The target was a DUF1896 family protein from Runella, possibly a single domain of it.

Target sequence: MQQDYFTIYLQSYLQSDFSDVLAKLTTEEIENLVSERVNQAASIFEQERLAGKDILQAQEVAIAELTNGLSFSTYSFLNNLLETEFLSDYQRLTASEKRQTFLIAICPLLENLVKKHEESDTGENQRLCYHLIISQLENLIQTHGV

Starting binder sequence: DFVEKLLRLAEKAGKRAAEFLEEEAKKGKVNLEDIVKDFRKEFESELRKALSEGDDDPPSALSKFMSLKRVYQKRFMAKVFAALAEAER

All structures and effects described here came from structure prediction, and binding was never measured.

The first design applied M77F+A82S to the starting binder, the initial parent sequence. Binder Met77 had packed on target Tyr9, and Ala82 on target Ile55 and Leu56. Predicted affinity was lower, and the parent was kept. Phe77 still reached Tyr9, but Ser82 retained only Leu56, and binder Lys74 lost its hydrogen bond to target Thr67. A hydroxyl may suit this aliphatic patch poorly, although the two mutations were not separated.

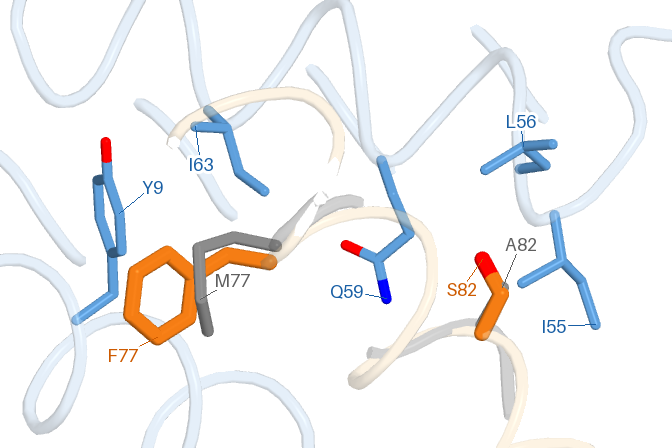
M77F and A82S near target Tyr9, Ile55 and Leu56, with old side chains in gray, new ones in orange and target residues in blue. In every panel, a dashed line is a polar contact in that particular model; the text goes by what most predictions agree on, which may be fewer bonds.

D55S+L84I changed binder Asp55, a loop residue with no stable target contact, and Leu84, which lay against target Tyr5 from helix 4. This design also had lower predicted affinity. Ile84 kept Tyr5 and Ser55 made no contact, while binder Leu32 and Glu33 met target Ile8 and helix 1 loosened around target Thr84 and Glu85. The local contacts did not explain the decline.

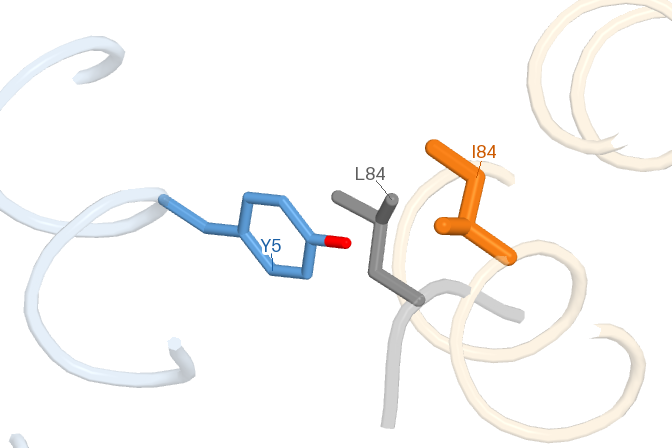
L84I beside target Tyr5.

In E24N+A78K, the residues replaced were binder Glu24, which rested on target Tyr5, and Ala78, which faced target Gln59 and Glu60. Predicted affinity was far lower, and the binder could not be placed reliably. Lysine might have been expected to pair with Glu60, but its long side chain may not have fitted where alanine sat. A contribution from E24N could not be excluded.

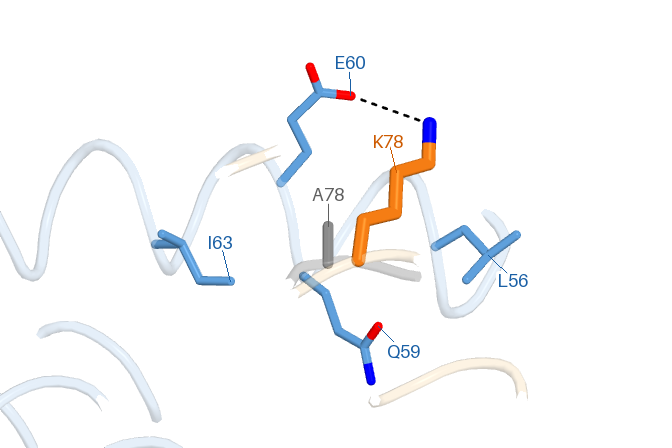
A78K with target Leu56, Gln59, Glu60 and Ile63.

E24R+L62F+A78E altered the same two positions along with binder Leu62, which packed on target Phe77 and Leu81. The design was set aside with lower predicted affinity. The binder shifted, Arg24 had no lasting contact, and Glu78 lay close to target Glu60, where like charges probably repelled. Phe62 extended its packing to target Asn80, Thr84 and Tyr130, but any benefit could not be distinguished from the other changes.

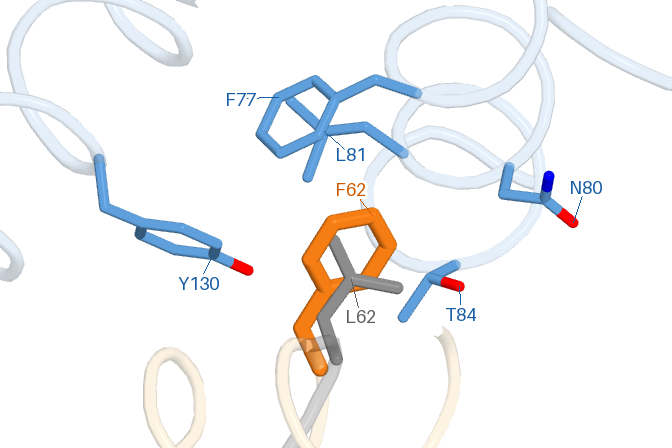
L62F among target Phe77, Asn80, Leu81, Thr84 and Tyr130.

R8Q+A78G replaced binder Arg8, which grazed target Leu87, and removed the Ala78 methyl group from beside target Gln59 and Glu60. Predicted affinity was lower than for the parent. Gln8 made no stable contact, and Gly78 only skimmed the surrounding target surface. Glycine probably gave up useful packing and may also have destabilized helix 4.

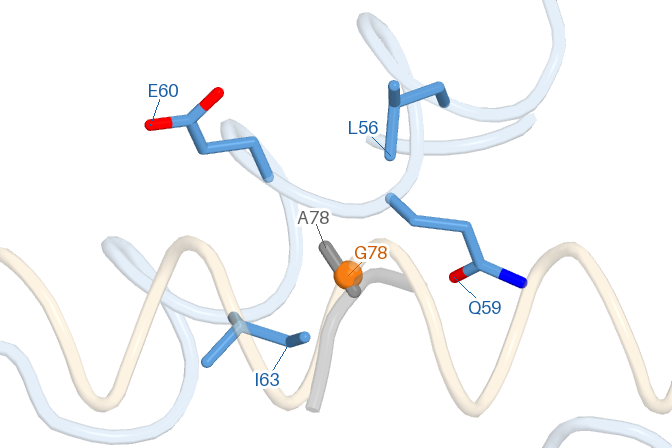
A78G with target Leu56, Gln59, Glu60 and Ile63.

The next design was E24M+P59V. Binder Glu24 had touched target Tyr5, while Pro59, early in helix 4, had packed on target Gln126, Arg127 and Tyr130. The pair gave lower predicted affinity. Met24 added target Ile8 to its contacts, whereas Val59 kept Tyr130 and exchanged the others for target His117. Proline's rigid ring may help to seat this end of the helix.

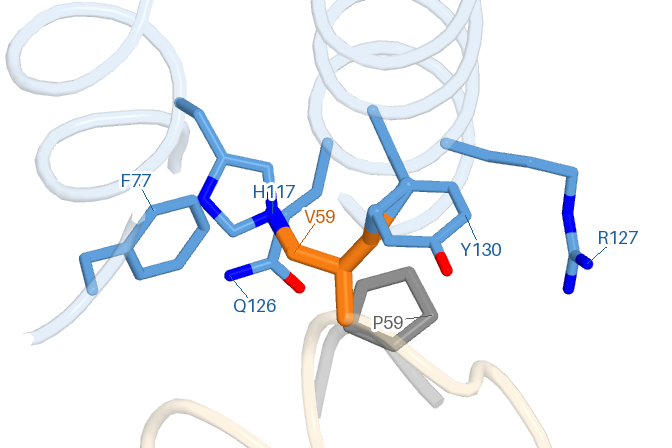
P59V near target His117, Gln126, Arg127 and Tyr130.

A82L+E86K involved two binder residues on target Ile55, of which Ala82 also touched target Leu56. Predicted affinity was essentially unchanged, so the parent stayed. Leu82 maintained both contacts, and Lys86 no longer engaged the target. Position 82 appeared to tolerate a larger nonpolar side chain. Binder Lys74 again lost its hydrogen bond to target Thr67, suggesting that this bond was dispensable.

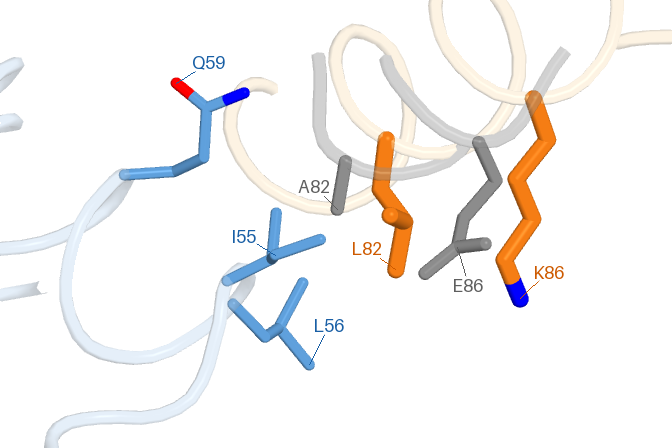
A82L and E86K beside target Ile55, Leu56 and Gln59.

L6V+K69L changed two marginal contacts, binder Leu6 with target Thr84 and binder Lys69 with target Asp17 and Asn80. There was little difference in predicted affinity, and neither mutation was kept. Both new side chains lacked stable contacts, while binder Arg16 gained a hydrogen bond to target Ser16. The original residues had probably contributed little.

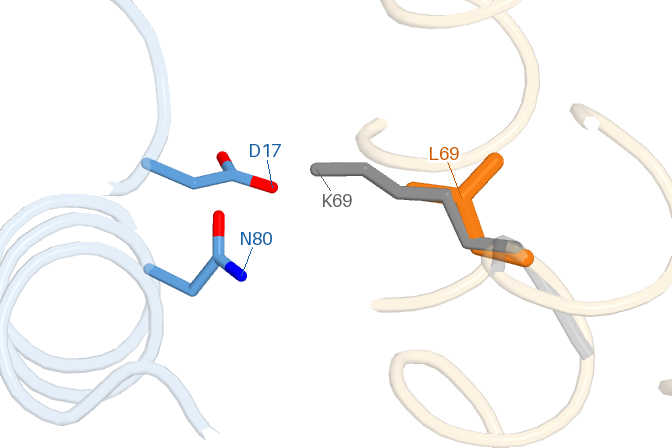
K69L near target Asp17 and Asn80.

In K12I+F65M+E86A, binder Lys12 had formed a salt bridge with target Glu83, Phe65 had brushed target Asn80, and Glu86 had lain on target Ile55. Predicted affinity came out lower. Met65 packed on Asn80, but Ile12 scarcely reached Glu83, Ala86 lost Ile55, and helix 1 lost packing on target Thr84 and Glu85. Because the Ile55 contact had been lost before without evident cost, the missing salt bridge was a plausible cause.

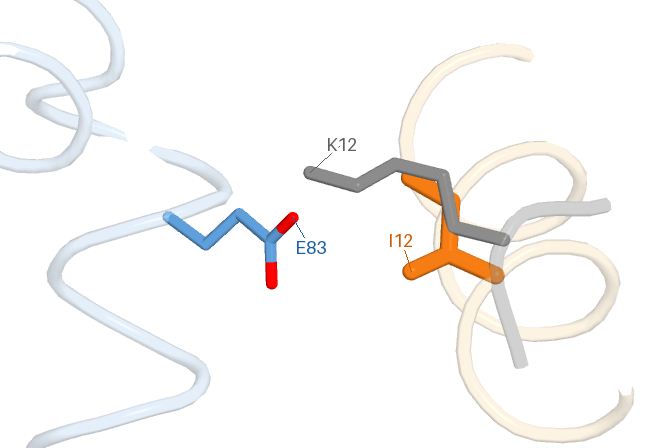
K12I beside target Glu83.

P59V+A78L replaced binder Pro59, on target Gln126, Arg127 and Tyr130, and binder Ala78, on target Gln59 and Glu60. Predicted affinity was much lower. Both new residues preserved those contacts, and Leu78 added target Ile63, yet binder Phe20 and Glu24 lost target Tyr9 and Tyr5, respectively. The earlier P59V design had suffered less, so crowding by Leu78 was a reasonable inference, though an unproven one.

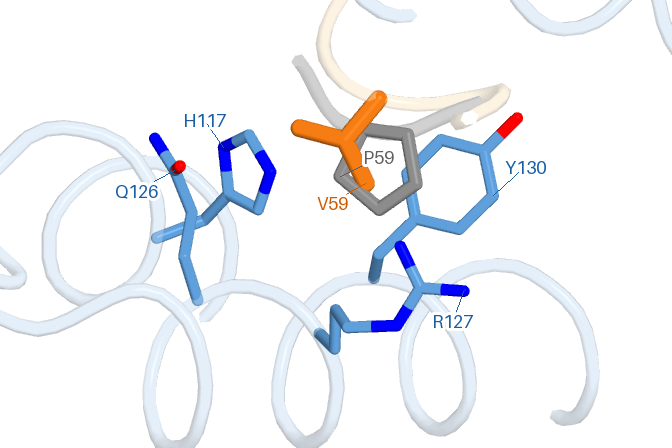
P59V with target His117, Gln126, Arg127 and Tyr130.

F20L+K69R+K79Q altered binder Phe20, a loop residue packed on target Ile8, Tyr9 and Ser12, together with Lys69 and Lys79, which lightly touched target Asp17 and Asn80, and target Leu56, respectively. Predicted affinity stayed about level, and the parent was retained. Leu20 lost its contacts and helix 1 loosened at target Thr84, while Arg69 formed a salt bridge with Asp17 and Gln79 packed on Leu56. Gains and losses may have cancelled.

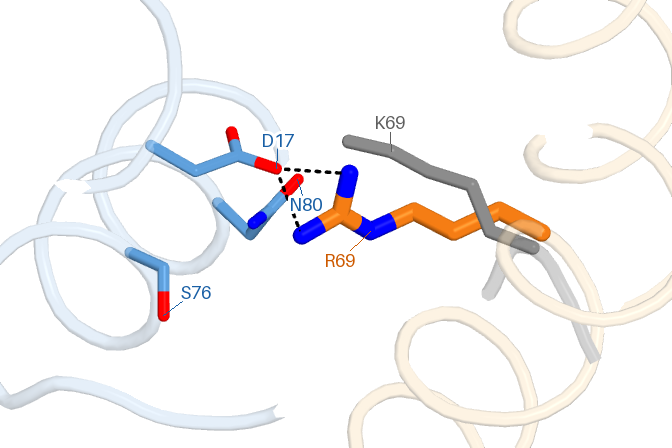
K69R near target Asp17, Ser76 and Asn80.

F2K+F81Y changed two binder aromatics. Phe2 had rested on target Thr84 and Glu85, and Phe81 had sat among target Tyr5, Phe6, Tyr9, Gln59 and Ile63. Far lower predicted affinity followed, with no dependable binding pose. The largely hydrophobic pocket around Phe81 may not have accommodated a hydroxyl group, although lysine at position 2 could also have contributed.

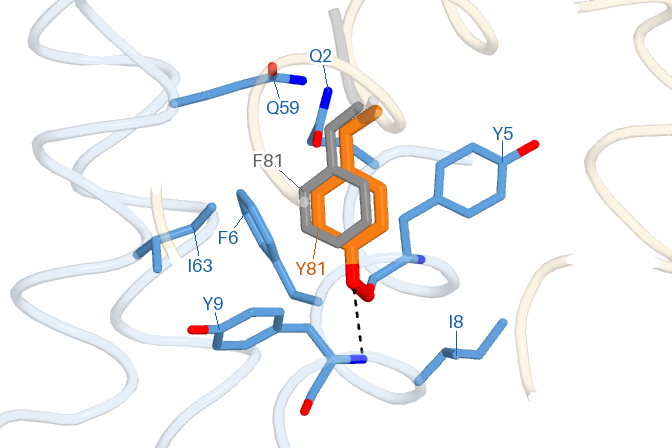
F81Y with target Tyr5, Phe6, Tyr9, Gln59 and Ile63.

L9P+M66L replaced binder Leu9, which packed on target Glu83 from helix 1, and Met66, which packed on target Phe72, Ser76 and Phe77 from helix 4. Predicted affinity was lower. Pro9 still touched Glu83, but binder Phe2 lost its contacts, possibly because proline distorted the helix. Leu66 kept Phe77 and gained target Asn80, but lacked methionine's contacts with Phe72 and Ser76.

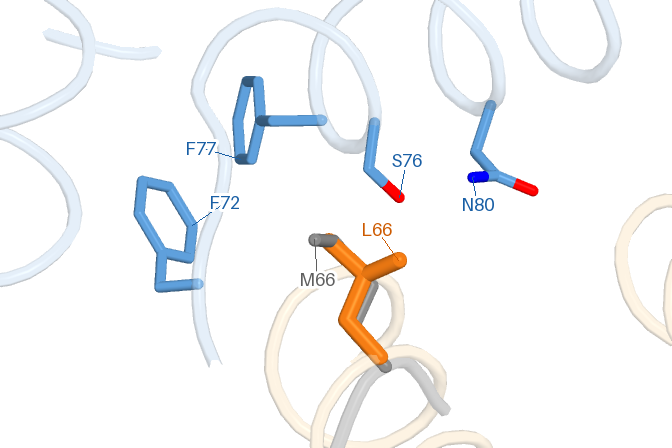
M66L near target Phe72, Ser76, Phe77 and Asn80.

F81N+A82G+E88R changed binder Phe81 in its aromatic pocket, Ala82 on target Ile55 and Leu56, and Glu88, which was hydrogen-bonded to target Tyr5. Together they gave lower predicted affinity. Asn81 held only Tyr5, and neither Gly82 nor Arg88 made a lasting contact. A small polar residue probably left the pocket underfilled, but all three mutations removed interactions.

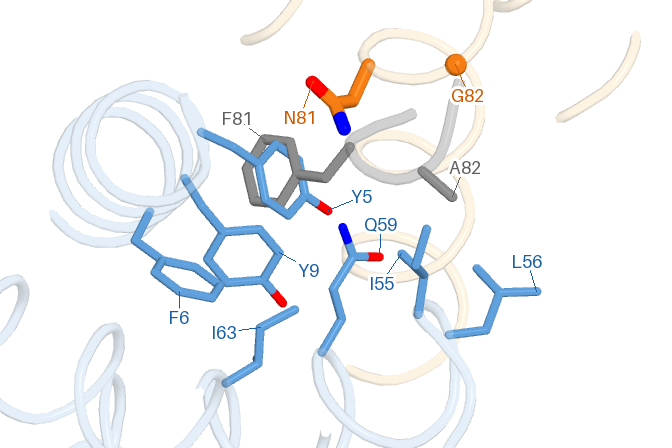
F81N and A82G with target Tyr5, Phe6, Tyr9, Ile55 and Leu56.

K79L+F81Y combined a change at binder Lys79, on the fringe of target Leu56, with another replacement of the pocket residue Phe81. Predicted affinity was again far lower. Leu79 packed on Leu56, but Tyr81 kept only target Tyr5 and Gln59, losing Phe6, Tyr9 and Ile63. Two large declines with different accompanying mutations implicated the tyrosine, whose hydroxyl probably prevented the ring from seating fully.

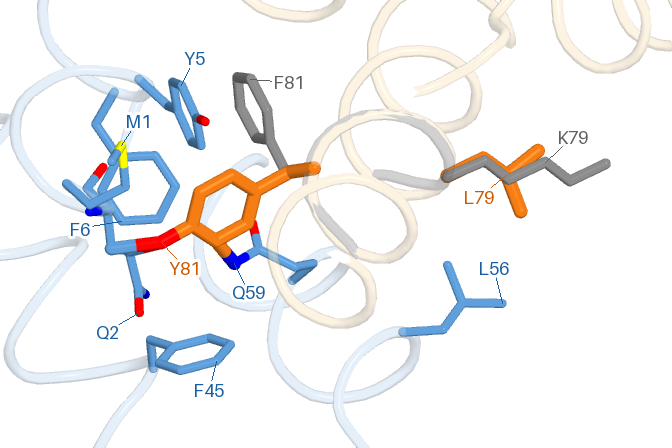
F81Y and K79L near target Tyr5, Phe6, Leu56 and Gln59.

In L62F+K74R, binder Leu62 had contacted target Phe77 and Leu81, while Lys74 had packed on target Ile63 and hydrogen-bonded to target Thr67. Predicted affinity was higher, and this design became the parent sequence. Phe62 added target Asn80 and Tyr130, and Arg74 lay along target Ile63 and Ala64 without the hydrogen bond. The larger ring probably filled its site better, a benefit that E24R and A78E may have masked earlier, although K74R could share the credit.

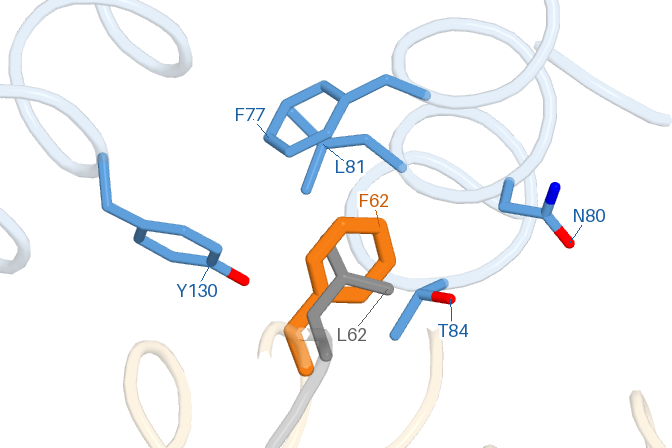
L62F with target Phe77, Asn80, Leu81, Thr84 and Tyr130.

L21V+K79R+F81W was made on the new parent, where binder Leu21 had no stable contact, Lys79 grazed target Leu56, and Phe81 occupied its pocket. The result was lower predicted affinity, and the mutations were dropped. Val21 and Arg79 behaved like their predecessors, and Trp81 touched the same target residues as phenylalanine. The contacts offered no explanation, though the bulkier indole may have fitted less comfortably.

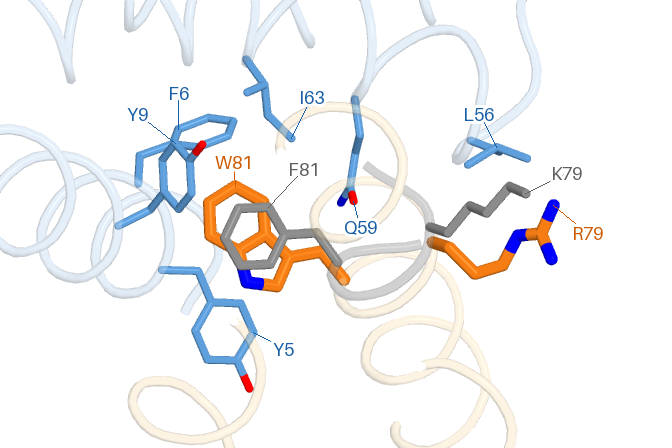
F81W and K79R near target Tyr5, Phe6, Tyr9, Leu56 and Ile63.

K29G+K79Q+A85F replaced binder Lys29, in a loop, and Ala85, in helix 4, neither in stable contact with the target, as well as Lys79 at the edge of target Leu56. With higher predicted affinity, this design replaced the parent sequence. Gly29 and Gln79 gained no contacts, whereas Phe85 packed on target Phe45 and Ile55. The ring reached hydrophobic surface that alanine had not, making it the likeliest contributor, although it was not tested alone.

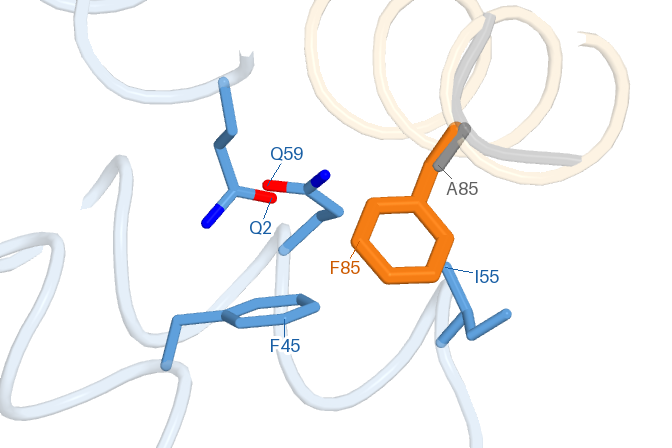
A85F beside target Phe45, Ile55 and Gln59.

A78E+R89Q changed binder Ala78, on target Gln59 and Glu60, and the terminal Arg89, which lay near the like-charged target Arg49. Predicted affinity was lower, so the parent stood. Gln89 removed one like-charge pairing, but Glu78 introduced another with Glu60, and binder Arg74 lost target Ala64. Repulsion may have contributed, but designs with lysine and leucine at position 78 had also declined, suggesting limited space as well.

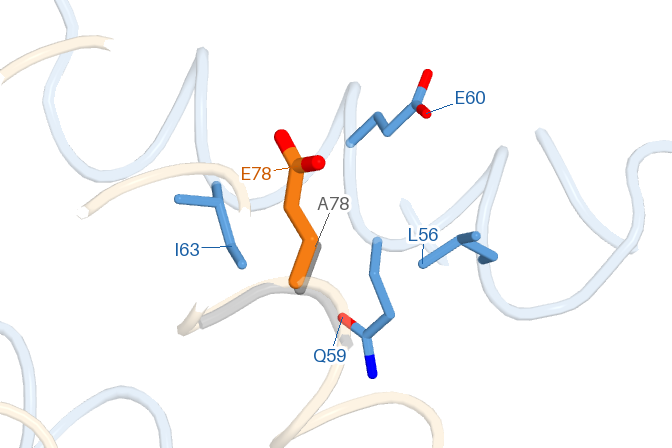
A78E with target Leu56, Gln59, Glu60 and Ile63.

The best design overall carried K29G+L62F+K74R+K79Q+A85F, with a confidently modelled interface and higher predicted affinity than the starting binder.

Final binder sequence: DFVEKLLRLAEKAGKRAAEFLEEEAKKGGVNLEDIVKDFRKEFESELRKALSEGDDDPPSAFSKFMSLKRVYQRRFMAQVFAALFEAER

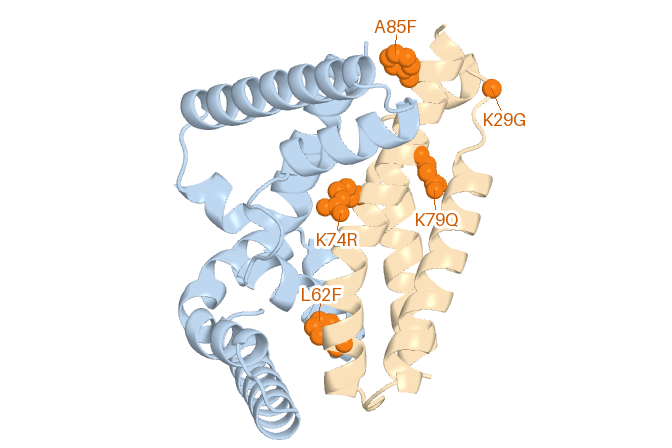
The final complex, with the target in pale blue, the binder in pale orange and side chains that differ from the start as orange spheres.

The predictions favored a binder whose helix 4 presented aromatic rings to three target sites: Phe81 in the pocket formed by Tyr5, Phe6, Tyr9, Gln59 and Ile63, Phe62 against Phe77, Leu81 and Tyr130, and Phe85 on Phe45 and Ile55. Between them, they favored alanine at binder position 78, facing target Gln59 and Glu60, and alanine or leucine at 82, on target Ile55 and Leu56. Binder Arg74 along target Ile63 and Ala64, Pro59 on target Tyr130, Met66 near target Asn80, and the salt bridge from Lys12 to target Glu83 supported this core.

The predictions argued against tyrosine at binder position 81 and, less strongly, asparagine or tryptophan. They also disfavored bulky or charged residues at 78, glycine at 78 or 82, serine at 82 and proline within helix 1. Every design combined mutations, so these preferences for individual positions remained inferences.